Target, a glutaredoxin family protein from a Gammaproteobacteria bacterium: MASFWFSSLNKLILLTGKDCPLCDKAKSLFAEIDIGQLKLEELDIYSKRLYLDKYWDKIPVVLLQEKELCWPFESKDILEILDRNIKEI

Starting binder, a nanobody (VHH): QVKLEESGGGLVQAGGSLRLSCAASERTFSAYVAAWFRQAPGAEREFVAVIERSSGSTYYADSVKGRFTISRDNAKVTVYLQMNNLKREDTAVYFCAVRMYYASSSSDRSDSYWGQGTQVTVSS

The predicted pose of the binder on its target:
Amino acid sequence: MASFWFSSLNKLILLTGKDCPLCDKAKSLFAEIDIGQLKLEELDIYSKRLYLDKYWDKIPVVLLQEKELCWPFESKDILEILDRNIKEI
Amino acid sequence: QVKLEESGGGLVQAGGSLRLSCAASERTFSAYVAAWFRQAPGAEREFVAVIERSSGSTYYADSVKGRFTISRDNAKVTVYLQMNNLKREDTAVYFCAVRMYYASSSSDRSDSYWGQGTQVTVSS
């Protein structure tokens, strides 16, 4: 589905909180990788009730569609979920 | 291993007040995020309030803003929830939770700990 890549790009979400040292480390991991045409959205868990009730004790968390990657993780783990998402098209 | 123990729950009339306490078994940690959650019968657990580790900044669920105040006493290693103007919809089991961060070059992790809960029942 070639048009999927340009007209309906999925957002890559990093769930964070203020005053979160592990969240700072997760942000630096994204600086090391190429996420292609996806757009990274950093989202404070206190801004979205849905995420807060589920993920408060798990941040930082990477979300892509229905996939979740909870700390601990490395750049290679992020790339893996990106690759799986591409292959599932 | 940190244990959290809530106290101060009970039966109170609508419009009344309660103060919940959450005491930690560890006596010397100062770098933690503390929160209160609650779970009403037949409902999912929901966020109530948080106090951040460094700034002491607080955030509240909309349903409790202006009525509830989270605070802590680091010398006593205790977290509080002052609940004023209580309503029937505040009836729930209240849980305190703590998220701790460990500074290590070889281990960048956090641990989270939850209490067993204390019942708050608001009568009409």

The site on the target comprised the helix residues Pro21, Leu22, Lys25, Tyr46, Arg49, Leu52 and Asp53, and the loop residues Lys18, Asp19, Cys20, Trp56, Asp57, Ile59 and Trp71. Numbering is sequential along each chain and follows no antibody scheme. All structures and outcomes came from computation, not experiment.

Every mutation was made in the binder and compared with the reference, meaning the best design so far, initially the starting nanobody.

## Trial 1: Arg99Lys and Ser112Pro

The Arg99Lys/Ser112Pro variant was predicted to lose a great deal of affinity. In CDR3, Arg99 had hydrogen-bonded to the backbone of target Trp56 and packed against Trp56, Asp57 and Ile59, while Ser112 had rested on target Asp57. The variant could not be placed reliably on the target. Lysine's fewer hydrogen-bonding options or proline's backbone constraint could have been responsible.

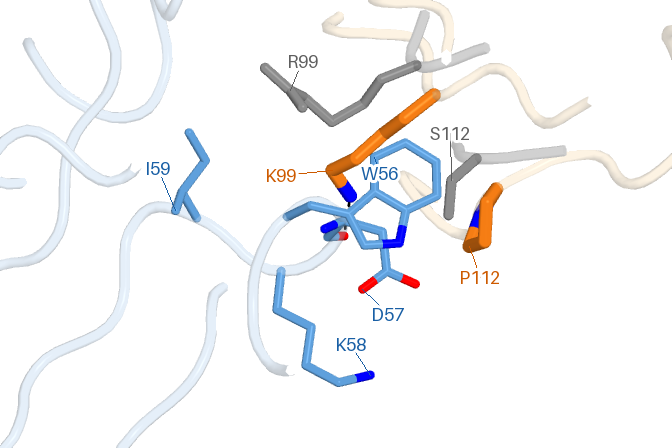
Arg99Lys and Ser112Pro with target Trp56, Asp57, Lys58 and Ile59; old side chains are gray, new ones orange and target residues blue. In every panel, a dashed line is a polar contact in that particular model; the description keeps to bonds found in a majority of the models.

## Trial 2: Asp108Ser

Predicted affinity after Asp108Ser was essentially unchanged. This CDR3 position gave up its salt bridge to target Lys25 and its contact with Leu22, but still packed against Lys25 and kept its backbone hydrogen bond to target Trp71. The charge pair apparently added little.

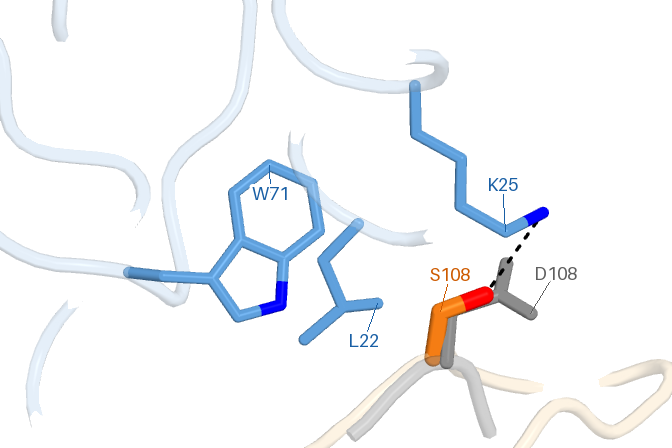
Asp108Ser with target Leu22, Lys25 and Trp71.

## Trial 3: Ser54Ile

After Ser54Ile, computed affinity was about the same. In CDR2, serine had bonded to target Asp19 through both backbone and hydroxyl. Isoleucine kept the backbone bond and replaced the other with packing, seemingly an even trade.

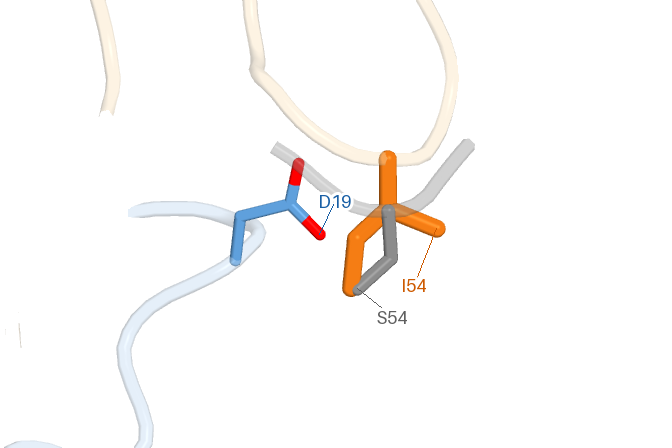
Ser54Ile with target Asp19.

## Trial 4: Ala35Val and Ser110Pro

With Ala35Val and Ser110Pro, predicted affinity was lower than the reference's. Ala35 in CDR1 had sat against target Trp56, and Ser110 in CDR3 had only grazed target Leu22. No dependable binding arrangement emerged. Valine may have crowded the tryptophan, or proline may have distorted the loop.

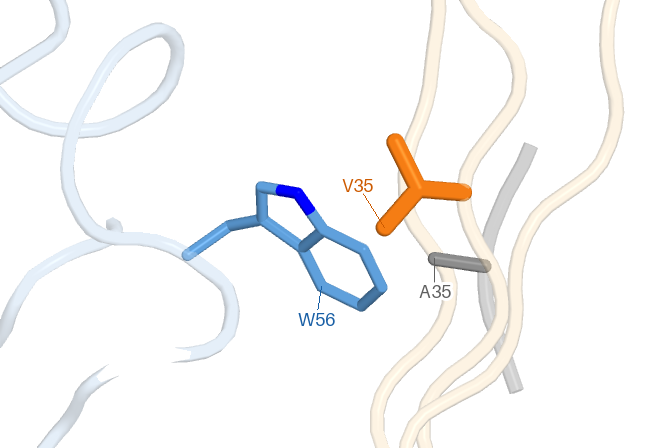
Ala35Val with target Trp56.

## Trial 5: Tyr101Ile

Modelling of Tyr101Ile indicated largely unaltered binding. The CDR3 tyrosine had covered target Cys20, Pro21 and Leu22, and isoleucine kept the last two. Elsewhere, binder Glu52 traded packing on target Asp19 for a hydrogen bond to Tyr46, and binder Ser104 gained a backbone bond to target Lys25. An aliphatic side chain seemed adequate for this nonpolar patch.

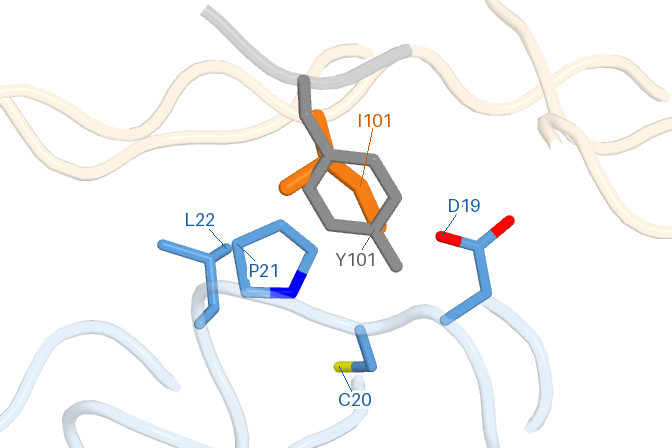
Tyr101Ile with target Asp19, Cys20, Pro21 and Leu22.

## Trial 6: Val33Thr

The Val33Thr variant gained predicted affinity and became the reference. Valine in CDR1 had packed against target Trp56, whereas the similarly shaped but more polar threonine hardly reached it. In CDR2, Glu52 gained a hydrogen bond to target Tyr46, and Ser55 bonded to target Asp19 as Arg53 and Ser54 each lost a bond to it. The benefit may have been indirect, since the contacts at position 33 did not explain it.

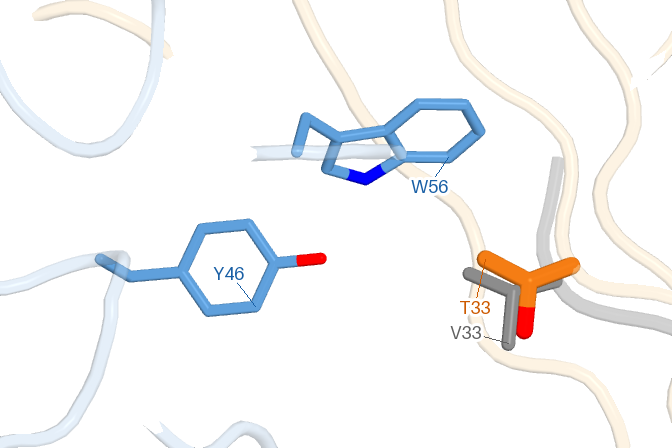
Val33Thr with target Tyr46 and Trp56.

## Trial 7: Met100Arg and Ala103Val

Computed affinity improved after Met100Arg and Ala103Val, and both were carried forward alongside Thr33. Neither methionine nor arginine at position 100 made a lasting target contact. Ala103 had made none either, but valine packed against target Pro21 and Leu22, extending CDR3's nonpolar coverage. Binder Arg53 lost its contact with Pro21, and CDR2's bonds to target Asp19 rearranged. The new packing was a plausible cause, though this trial could not separate the mutations.

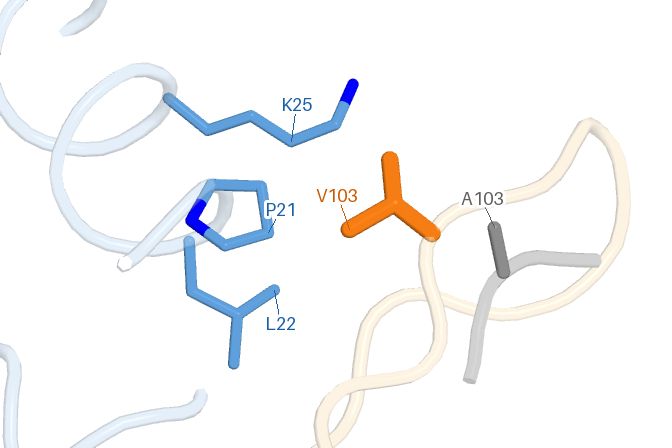
Ala103Val with target Pro21, Leu22 and Lys25.

## Trial 8: Thr33Met

After Thr33Met, affinity was predicted to stay about level, so Thr33 remained. Methionine restored packing against target Trp56, and binder Arg99 gained contacts with target Asp57, Lys58 and Ile59. However, binder Glu52, Ser54 and Ser112 lost hydrogen bonds to target Tyr46, Asp19 and Asp57, respectively. Gains and losses may have cancelled.

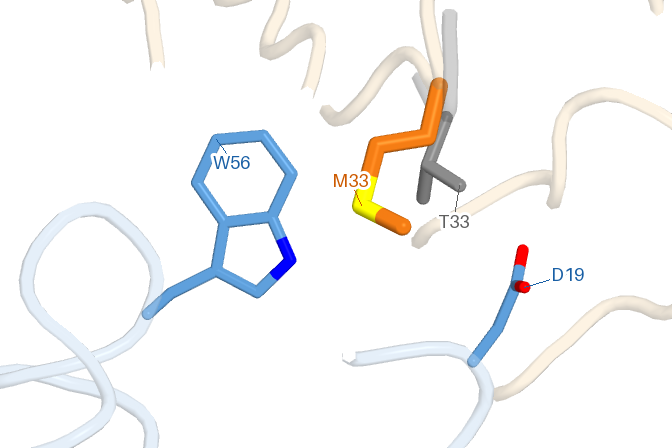
Thr33Met with target Asp19 and Trp56.

## Trial 9: Val103Ala

Relative to the reference, Val103Ala had lower modelled affinity. Alanine still touched target Pro21 but no longer reached Leu22, and a new contact between binder Tyr101 and target Ile59 did not compensate. Because Arg100 stayed in place, this reversal isolated a benefit of Val103, probably its fuller coverage of the hydrophobic patch.

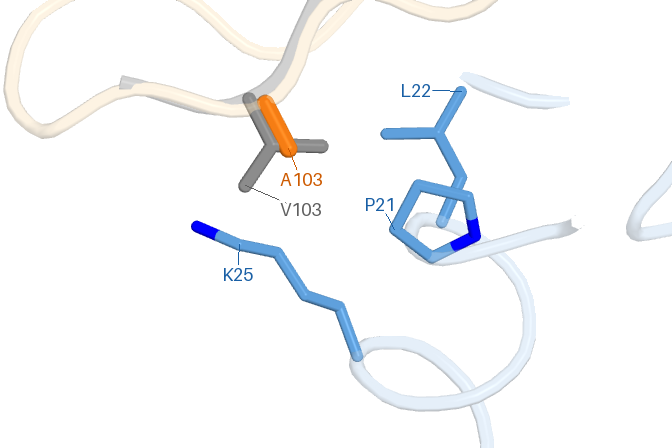
Val103Ala with target Pro21, Leu22 and Lys25.

## Trial 10: Ala97Thr and Ser112Arg

The model predicted impaired binding for Ala97Thr with Ser112Arg, both in CDR3. Threonine packed against target Trp56 as alanine had. Ser112 had hydrogen-bonded to target Asp57, whereas arginine bonded to that residue's backbone and formed no salt bridge despite their opposite charges. Binder Tyr59 also lost contact with target Leu52. Extra bulk at either position might have shifted the fit.

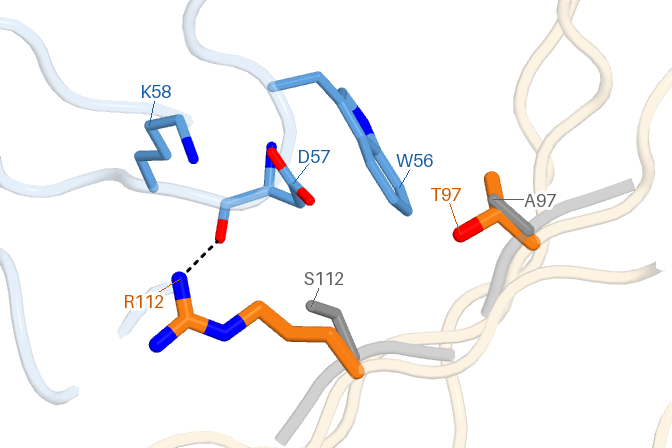
Ala97Thr and Ser112Arg with target Trp56, Asp57 and Lys58.

## Trial 11: Val98His

The Val98His variant was expected to keep roughly the same affinity. Both side chains at this CDR3 position only brushed target Trp56, which may explain the tolerance. Binder Glu52 and Arg53 gained contacts around target Asp19 and Pro21, while binder Ser112 lost its hydrogen bond to target Asp57.

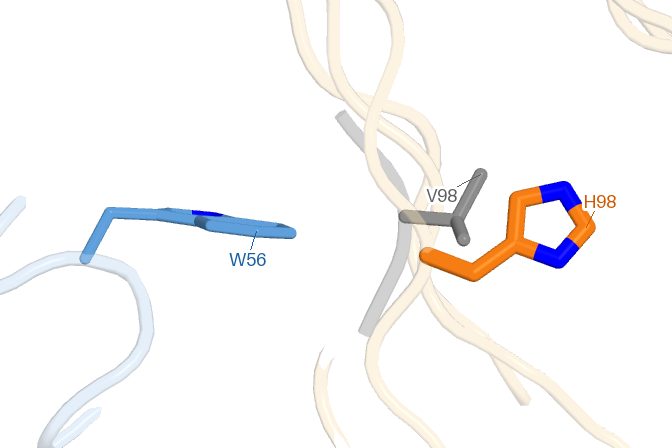
Val98His with target Trp56.

## Trial 12: Phe29Leu and Ala34Pro

Modelled affinity after Phe29Leu and Ala34Pro hardly moved. Neither CDR1 position engaged the target consistently, before or after. Binder Glu52 gained packing against target Tyr46 and binder Phe47 lost it. The effect on the nanobody's own stability remained unknown.

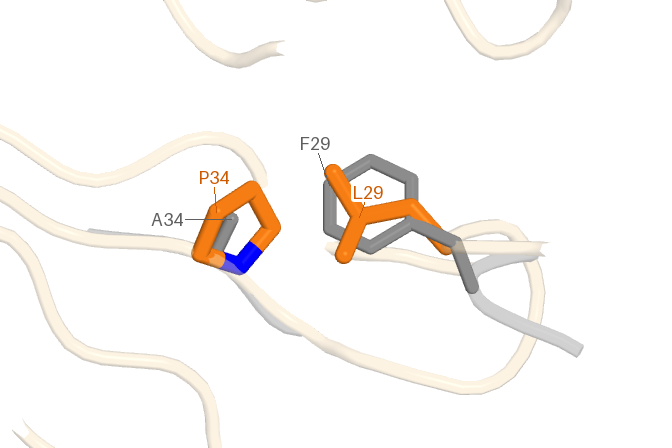
Phe29Leu and Ala34Pro, with no target residue close enough to be drawn.

## Trial 13: Asp108Tyr and Arg109Gly

After Asp108Tyr and Arg109Gly, predicted affinity was much the same. Tyrosine gave up the salt bridge to target Lys25 but packed against Leu22, Lys25 and Trp71. Position 109 stayed at the fringe of the interface, and binder Arg53 lost its salt bridge to target Asp19. As with serine at position 108, the backbone bond to target Trp71 survived, suggesting that side-chain identity mattered little there.

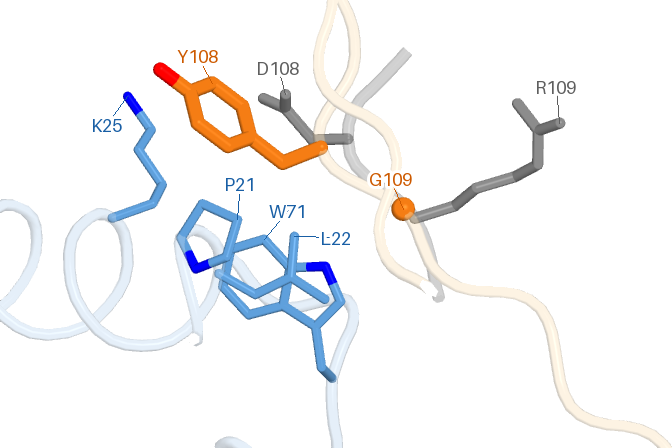
Asp108Tyr and Arg109Gly with target Pro21, Leu22, Lys25 and Trp71.

## Trial 14: Arg99Val

Arg99Val fell below the reference in computed affinity. Valine packed against target Trp56 and Asp57 but could not replace arginine's hydrogen bond to the Trp56 backbone. Binder Glu52 and Tyr59 also lost their bonds to target Tyr46, and Tyr59 left target Leu52. New packing by binder Tyr101 and Trp114 did not make up for this, suggesting that arginine's reach and polar tip helped seat the wider interface.

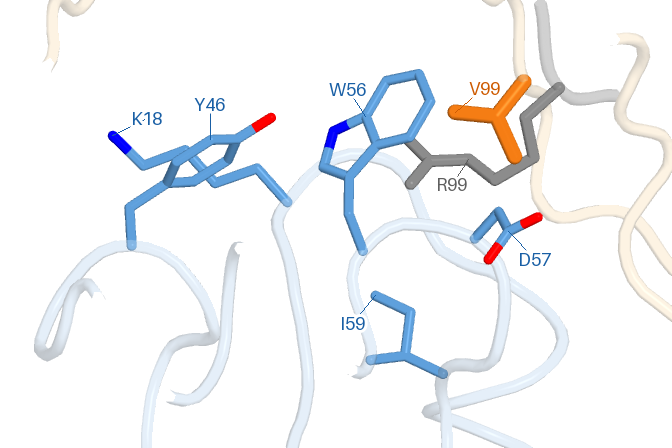
Arg99Val with target Lys18, Tyr46, Trp56, Asp57 and Ile59.

## Trial 15: Ser54Thr and Tyr101Phe

For Ser54Thr with Tyr101Phe, the model gave little change in binding. Threonine lost serine's hydrogen bond and only skimmed target Asp19. Phenylalanine kept tyrosine's contacts with target Cys20, Pro21 and Leu22 and added Asp19 and Ile59. Together with the isoleucine variants at these positions, this suggested that neither hydroxyl bond at 54 nor a phenol at 101 was essential.

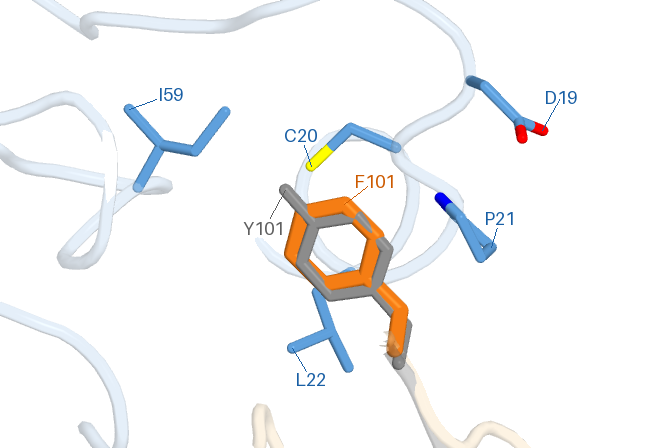
Tyr101Phe with target Asp19, Cys20, Pro21, Leu22 and Ile59.

## Trial 16: Thr33Val and Ser110Gly

The Thr33Val/Ser110Gly variant showed a large predicted loss of affinity. Thr33 had lightly touched target Trp56, and Ser110 had grazed target Leu22 and Asp57. The variant yielded no trustworthy complex. Valine undid an earlier gain, although the starting binder had docked with it, and glycine may have loosened CDR3. Their shares of the loss were unresolved.

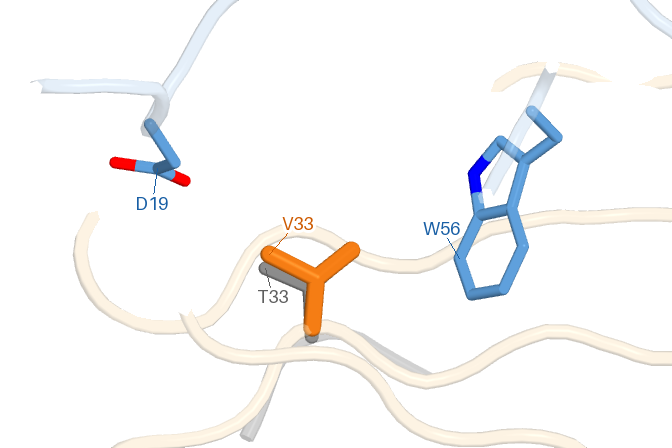
Thr33Val with target Asp19 and Trp56.

## Overall best design

The best design came from trial 7 and carried Val33Thr, Met100Arg and Ala103Val. Its predicted binding was far better than the starting nanobody's, with moderate confidence in the modelled interface.

Final binder: QVKLEESGGGLVQAGGSLRLSCAASERTFSAYTAAWFRQAPGAEREFVAVIERSSGSTYYADSVKGRFTISRDNAKVTVYLQMNNLKREDTAVYFCAVRRYYVSSSSDRSDSYWGQGTQVTVSS

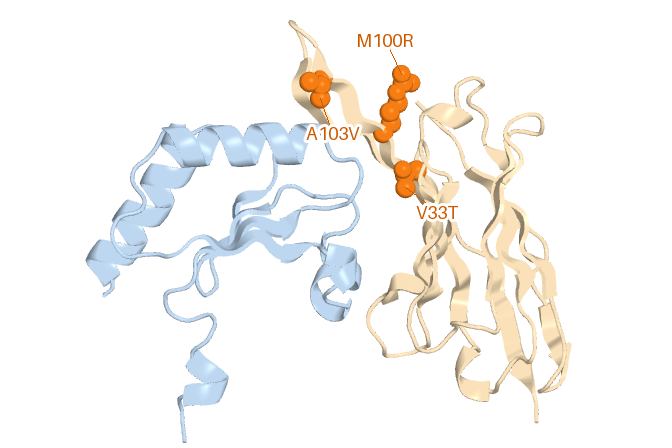
The final complex, with the target pale blue, the binder pale orange and side chains that differ from the start as orange spheres.

## What the target wanted

The predictions favored enclosing target Trp56 with binder Ala35, Phe37, Val50, Ala97 and Arg99, with arginine preferred to valine for its apparent role in bonding to the target backbone. Nearby, position 33 did better with threonine than valine, and methionine matched threonine. Binder Ser112 and Trp114 hydrogen-bonded to target Asp57.

At target Pro21 and Leu22, the predictions favored nonpolar cover: valine over alanine at binder position 103, and tyrosine, isoleucine or phenylalanine at 101. Binder Phe47 and Tyr59 laid aromatic rings against target Tyr46 and Leu52, and binder Glu46 paired with target Arg49, though these positions were never varied. Binder positions 54, 98 and 108 were permissive, and the salt bridge to target Lys25 appeared dispensable.

The predictions argued against shortening Arg99 or Val103. Larger residues at 35 or 97, proline or glycine at 110, and proline or arginine at 112 also warranted caution, although each appeared only in a double mutant with weaker predicted binding.